Researcher: The site on bacterial pseudaminic acid cytidylyltransferase mixes greasy side chains with acidic ones, so a binder must cover the grease without stranding charges away from water.

The target sequence: MSCACLIPARGGSKRLPRKNVADFLGRPIIAYTIDAARASGLFSRIAVSTEDHEIARIARDFKAEWHERPAALAADNARLIDVCLGFLDDEERAGRRYDTLGCLLPTAPMRGADDVRAVHDLLESGACEFAMAVTTYDLPPLQALRRIPDGCLEPMWPELANLRSQDAPALYVDNGSTYFAATDALRRQQTFYGPRLRGHLMPRSRSVDIDEPFDLELARALAQRARS

The starting nanobody: QVQLVESGGGLVQAGGSLRLSCAASGSKYRIPTMGWYRQAPGKQRELVAAIMGRTTTGYGDFVKGRFTISRGNAKNTVYLQMNSLSVEDTAVYYCAALQPIKGRSKRAYWGQGTQVTVSS

Co-folded model of the target and the binder:
Amino acid sequence: MSCACLIPARGGSKRLPRKNVADFLGRPIIAYTIDAARASGLFSRIAVSTEDHEIARIARDFKAEWHERPAALAADNARLIDVCLGFLDDEERAGRRYDTLGCLLPTAPMRGADDVRAVHDLLESGACEFAMAVTTYDLPPLQALRRIPDGCLEPMWPELANLRSQDAPALYVDNGSTYFAATDALRRQQTFYGPRLRGHLMPRSRSVDIDEPFDLELARALAQRARS
Amino acid sequence: QVQLVESGGGLVQAGGSLRLSCAASGSKYRIPTMGWYRQAPGKQRELVAAIMGRTTTGYGDFVKGRFTISRGNAKNTVYLQMNSLSVEDTAVYYCAALQPIKGRSKRAYWGQGTQVTVSS
């Protein structure tokens, strides 16, 4: 069964300039995601989707291919799912079809090849067509209160308001790194949050999603601690 | 809107210890990531320690196991326990927080800093 990898990496970013190629431990951050994809051995094609020529050059230097992103999908408000579906459409026009798509975000440098494989291996034809990497909440807001218009408070989830911590459901969150879907299911559902979604649990220490310089420095510190 | 106040700095002899405290106000919720930076005269600001959630911590290379970041019982309070201090640790220490704003976006906030001076 053929699998493609898409790494969406537009050039623009406000809080961390050029974040998709910012230096991380001596290499551009996207290189870690390209290396994880290549080392997983899963993909017949690994493409970086970008409108930015420097990012495209860096992708080639690290042995990924360039998917030239249409200008309409390079805007700040472009949805990730539209970039993924547009890539699949472009591939089909070029005569290439895939049974599954892996979407790997470049701002999660601590997701490695074993994680990519673990998420992919959760897919099961006829049972599970969507999988992603997840992590835990530190303090899940199960007993959250909201203010209603009269100024009083009420539970967001009344059925959870009186649970003891030992009785609380386990909660997970999308860690922003790794998504897999059957391509037909992705087209039908228009989301990676499809039915019967399975998750690969990653530790919070390897789940930093980089958006701010502080995130980048935190990720560096966590990676160096793991190496020593 | 988020305001950070550091305390606990001061003068200490080499080999000694200090505990820095930081309290954040102006946030309704626990701030997921908080940390400490330092800046010595003529040098760039550098990460000392960060805590993500309750228990996930990272440290700058120069810390070498001497410092420990922790969260306090009070909402949005962090501590930095600094042991085995040397003259090279002399700096202004800043508390920092990453406040989530929208989606995966975050905003960094900084305190005014507290001076730590280590005498030989």

Modeller: Every structure and outcome here is computed, and none comes from an assay. Numbering runs sequentially along each chain, without an antibody scheme. Each round is compared with the parent sequence, meaning the best design so far.

Researcher: Binder R30, in the CDR1 loop, rests against target L139, and M52 in CDR2 nestles among target R204, V208 and L218. R30→S with M52→I: good idea or bad idea for binding?

Modeller: Bad idea; predicted binding drops. No reliable pose emerges. Isoleucine's early branch may fit less well than flexible methionine, but the two substitutions cannot be judged separately.

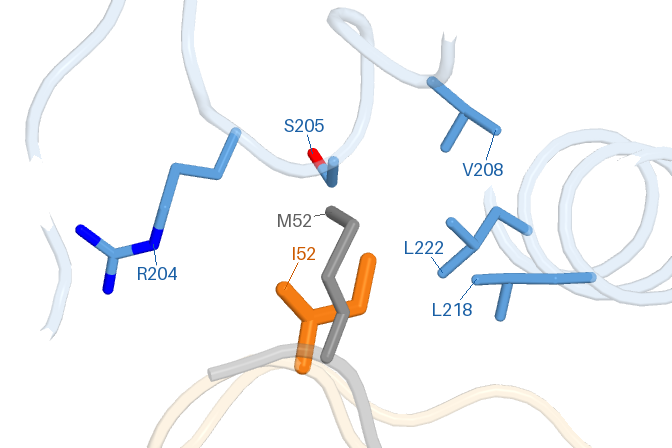
Binder M52→I near target R204, V208 and L218, with the old side chain gray, the new one orange and target residues blue. In every panel, a dashed line is a polar contact in that particular model; the text goes by what most predictions agree on, which may be fewer bonds.

Researcher: Tell me whether M52→W alone, against those same target residues, affects binding.

Modeller: It seems to: modelled binding weakens sharply, and the binder's placement is uncertain. A rigid indole is probably too bulky for a space that suits a slender chain.

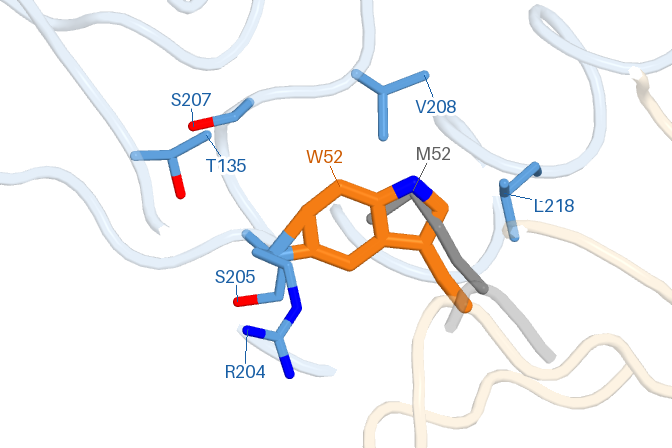
Binder M52→W near target R204, S205, V208 and L218.

Researcher: Binder P32 in CDR1 has no lasting contact with the target. Should P32→Y be considered a downgrade from the parent sequence?

Modeller: Yes, a predicted downgrade. With no dependable pose, contacts cannot explain it. Proline restricts the backbone, so it may help shape the loop.

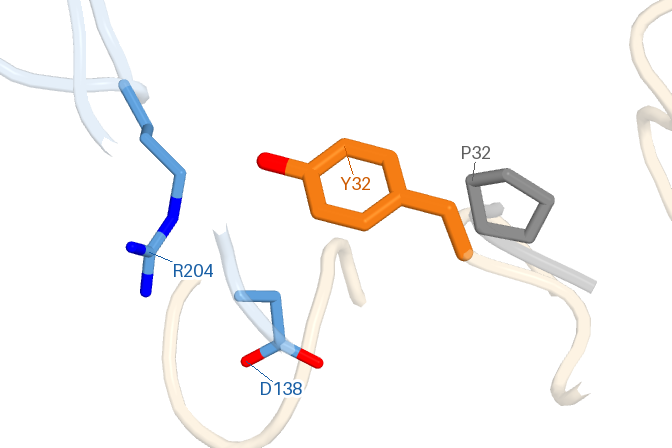
Binder P32→Y near target D138 and R204.

Researcher: Binder Y59 in CDR2 only grazes target A221. Is Y59→K an upgrade?

Modeller: No, a large computed downgrade, with no settled binding arrangement. Such a light contact hardly explains the loss. The aromatic ring may support the binder's own structure.

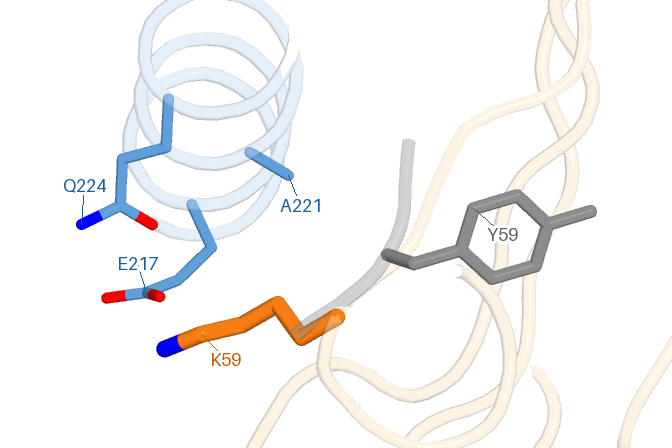
Binder Y59→K near target E217, A221 and Q224.

Researcher: Binder S105 in CDR3 brushes target R15 and D211. Is the nanobody a worse binder after S105→N?

Modeller: Yes, it is expected to bind worse, and its position is unresolved. The cause is unclear, though a small side chain may suit this stretch of loop.

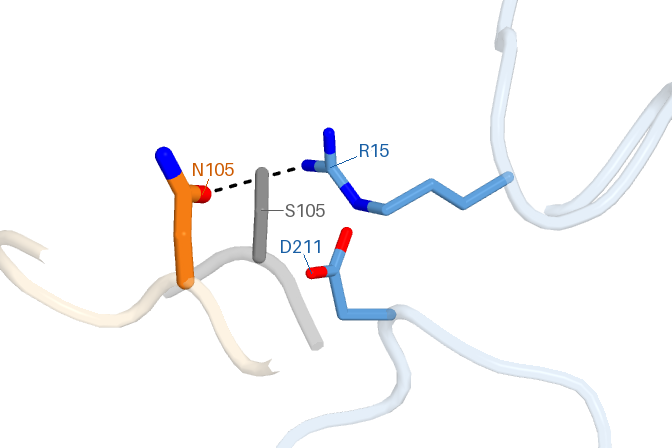
Binder S105→N near target R15 and D211.

Researcher: In CDR3, binder R104 forms a salt bridge with target D174 and a hydrogen bond with Y179. Binder K106 lies against target D215, pairs with its charge and hydrogen-bonds to the backbone of D209, while its own backbone bonds to target R15 and D211. Are R104→N and K106→N together a good idea?

Modeller: A bad one; predicted binding drops steeply, leaving no trustworthy pose. Short, neutral asparagines cannot form those salt bridges, a likely cause, though this round cannot divide the blame.

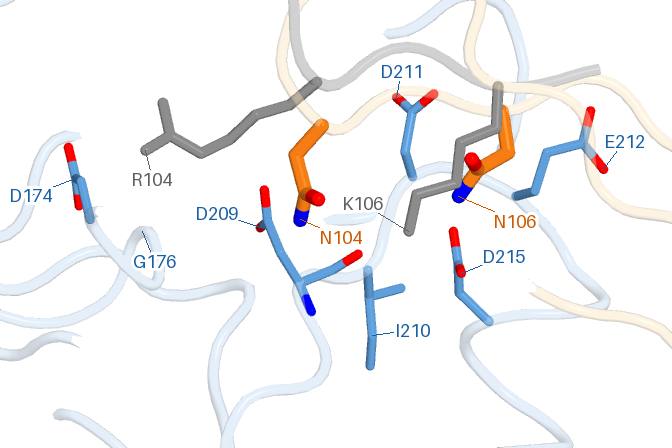
Binder R104→N and K106→N, laid onto the earlier design's pose, near target D174, D209, D211 and D215.

Researcher: The parent sequence is still the starting one, with binder R30 against target L139. Does R30→G affect binding?

Modeller: It seems to: modelled binding improves, and this becomes the parent sequence. G30 only skims L139, but binder Y29 now meets target A144 and hydrogen-bonds to the backbone of L145. Binder R54 gains a bond to the backbone of target D138. Removing the long arginine may let neighbouring residues settle closer.

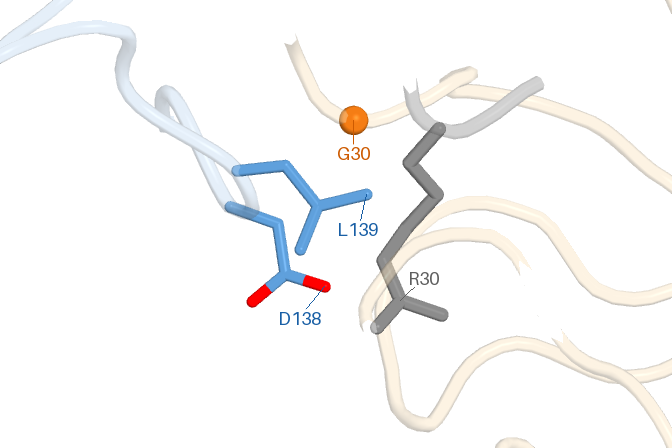
Binder R30→G near target D138 and L139.

Researcher: Binder K28 in CDR1 lightly touches target L145, and T57 in CDR2 hydrogen-bonds to target R225 through both backbone and side chain. Should K28→T with T57→A count as a downgrade?

Modeller: No, a predicted upgrade, and both carry forward. T28 has no persistent contact, and A57 keeps only the backbone bond. The hydrogen bonds just gained by Y29 and R54 disappear too. The contacts do not explain the improvement, and neither substitution can claim it alone.

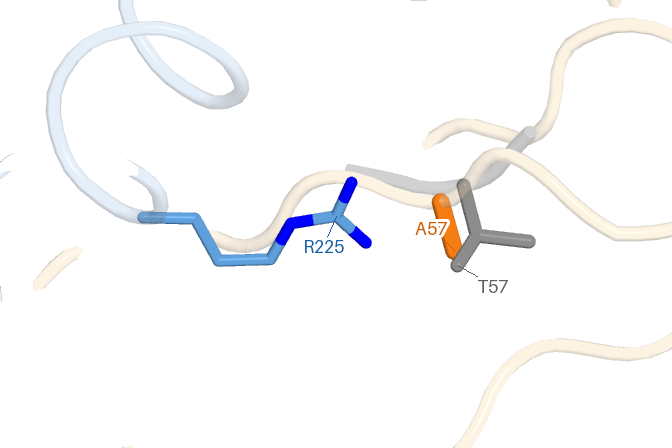
Binder T57→A near target R225.

Researcher: Binder G30 sits just within reach of target L139. Is G30→N an upgrade?

Modeller: No, more of a sidegrade in the predictions, so glycine stays. N30 restores packing against L139 without evident benefit. That suggests the earlier gain owes more to losing arginine than to glycine's special flexibility.

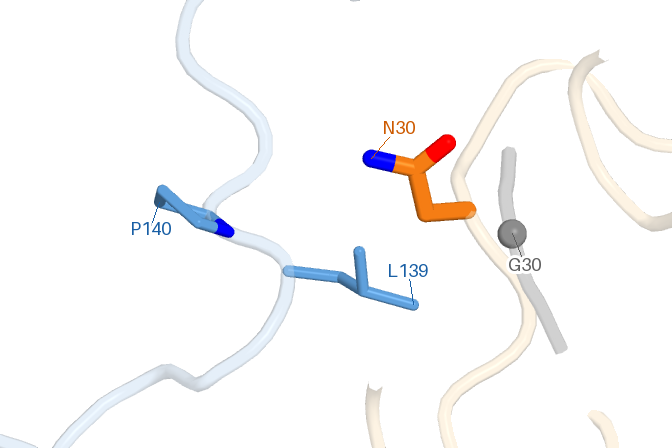
Binder G30→N near target L139 and P140.

Researcher: In this parent sequence, binder R104 forms salt bridges with target D174 and D209 and leans on G176. Is binding worse after R104→N alone?

Modeller: Yes, it is predicted to be far worse. N104 makes only glancing contact with target D211. Arginine's reach and positive charge probably both matter among these acidic residues, and losing them is costly even with binder K106 intact.

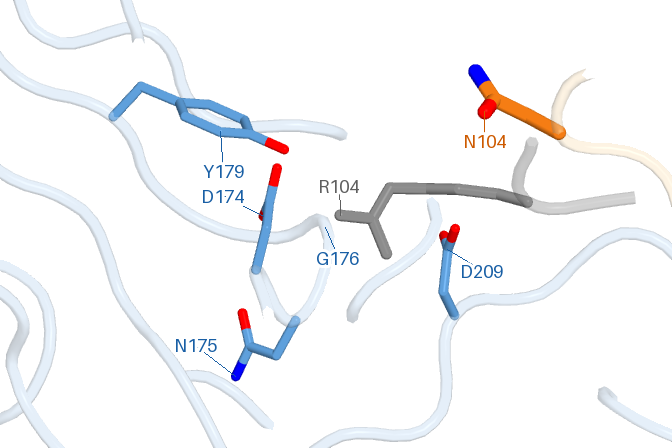
Binder R104→N near target D174, G176, Y179 and D209.

Researcher: Binder M52 sits among target R204, V208 and L218, while A108 in CDR3 scarcely reaches target E212. M52→R with A108→V: good idea or bad?

Modeller: Bad; computed binding falls a long way. R52 touches target L218 and D138, forms a salt bridge with D138 and bonds to the backbone of R204, but loses V208. V108 meets target E212 and F214. Putting a charge in methionine's greasy niche may outweigh the new contacts, although valine's share is unknown.

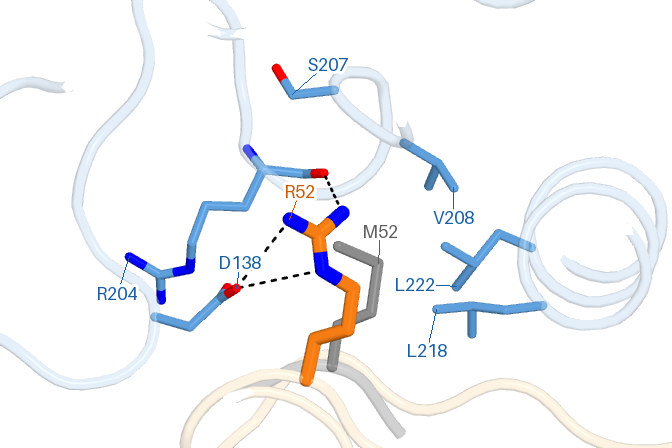
Binder M52→R near target D138, R204, V208 and L218.

Researcher: Tell me whether A108→T, at that faint contact with target E212, affects binding.

Modeller: It seems to: predicted binding improves, and T108 joins the parent sequence. It hydrogen-bonds to E212. Threonine offers the carboxylate a hydroxyl that alanine lacks, which plausibly accounts for the gain.

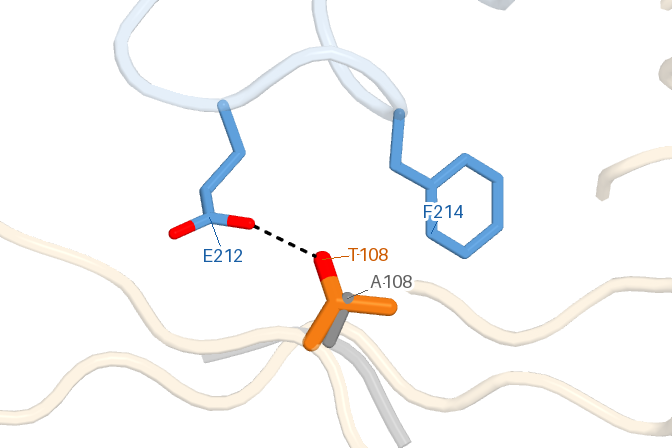
Binder A108→T near target E212 and F214.

Researcher: Binder L98 in CDR3 lies against target E212, F214 and D215. Should L98→R be considered a downgrade?

Modeller: Yes, a large one in the predictions. R98 still touches E212 and F214 and forms salt bridges with E212 and D215, and binder P32 now meets target D138. However, binder K106 loses its packing against target D215 and its backbone bond to D211, and binder R54 loses its backbone bond to D138. Arginine may compete with K106 and make a poorer neighbour for the aromatic ring, so the new salt bridges come at a price.

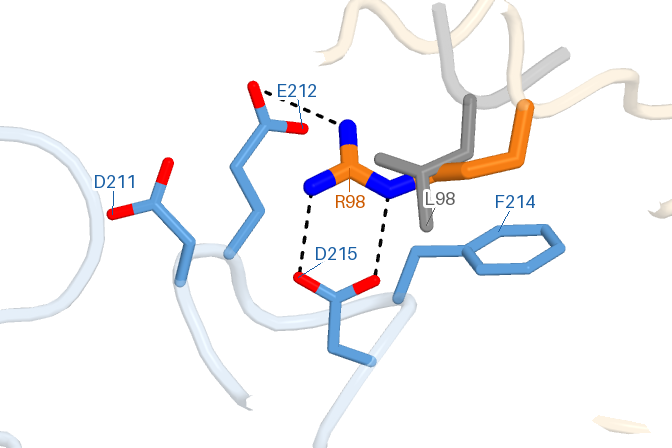
Binder L98→R near target D211, E212, F214 and D215.

Researcher: Binder A50 in CDR2 also touches target F214. Is A50→I an upgrade?

Modeller: No, a severe modelled downgrade, with no convincing pose. Alanine probably leaves just enough room for the ring, and a larger side chain may crowd it out despite being hydrophobic.

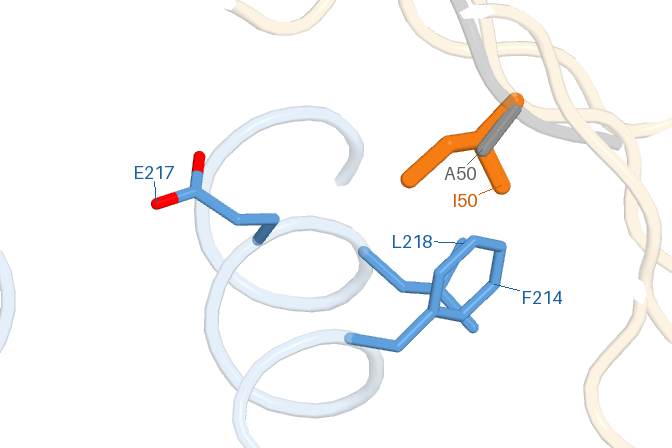
Binder A50→I near target F214, E217 and L218.

Researcher: Binder K106 holds its salt bridge to target D215 and its hydrogen bonds to R15, D209 and D211. Is the nanobody a worse binder after K106→H?

Modeller: Yes, it is expected to bind worse. H106 keeps the backbone bond to D211, rests against D211 and D215, and hydrogen-bonds to D215. The salt bridge and the bonds to R15 and D209 are gone. Shorter and mostly neutral, histidine seems only a partial stand-in for lysine.

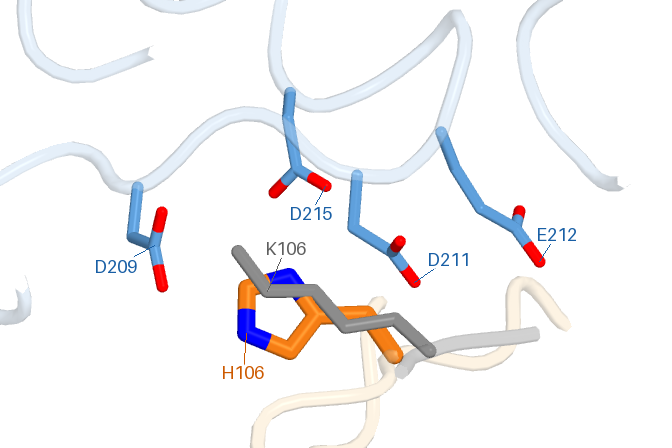
Binder K106→H near target D209, D211, E212 and D215.

Researcher: Binder R54 in CDR2 hydrogen-bonds through its backbone to target D138. R54→K: good idea or bad?

Modeller: Neither, really. Predicted binding holds steady, and the parent sequence keeps arginine. K54 merely brushes D138, so that bond seems to contribute little, at least while the position stays long and positive.

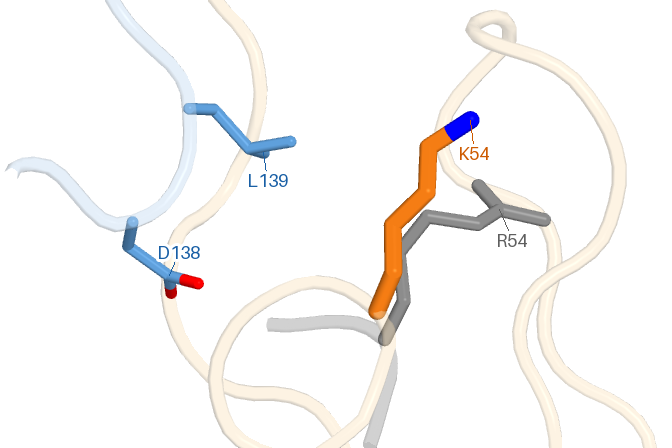
Binder R54→K near target D138 and L139.

Researcher: Which design ranks highest overall?

Modeller: The one carrying K28→T, R30→G, T57→A and A108→T. It is predicted to bind far better than the start, with a confidently modelled interface.

Its sequence: QVQLVESGGGLVQAGGSLRLSCAASGSTYGIPTMGWYRQAPGKQRELVAAIMGRTTAGYGDFVKGRFTISRGNAKNTVYLQMNSLSVEDTAVYYCAALQPIKGRSKRTYWGQGTQVTVSS

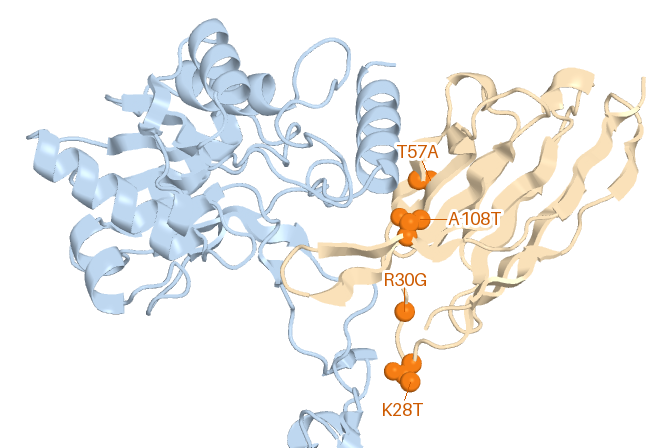
The whole final complex, with the target pale blue, the binder pale orange and side chains that differ from the start as orange spheres.

Researcher: What does this target want from a binder?

Modeller: The predictions favor a snug, uncharged cradle for target F214, built from binder T33, Y37, L47, A50, A96 and L98. Of these, only positions 50 and 98 are varied here, and they point to a small side chain at 50 and a nonpolar one at 98. Nearby, slender, flexible methionine at 52 suits target R204, V208 and L218.

For the acidic surface, they favor long, positive side chains in specific places: binder R104 toward target D174 and D209, and binder K106 toward target D215. A hydroxyl at binder 108 suits target E212. In CDR1, glycine or asparagine is preferred to arginine at 30, and in the best design Y29 rests on target P141 and A144. Binder 57 reaches target R225 through its backbone, so alanine serves there.

The predictions argue against extra bulk at 50 or 52, and against arginine at 98 and probably 52, even when it adds salt bridges. They also favor keeping binder P32, Y59 and S105, whose tested replacements lower expected binding although the original residues make little contact with the target.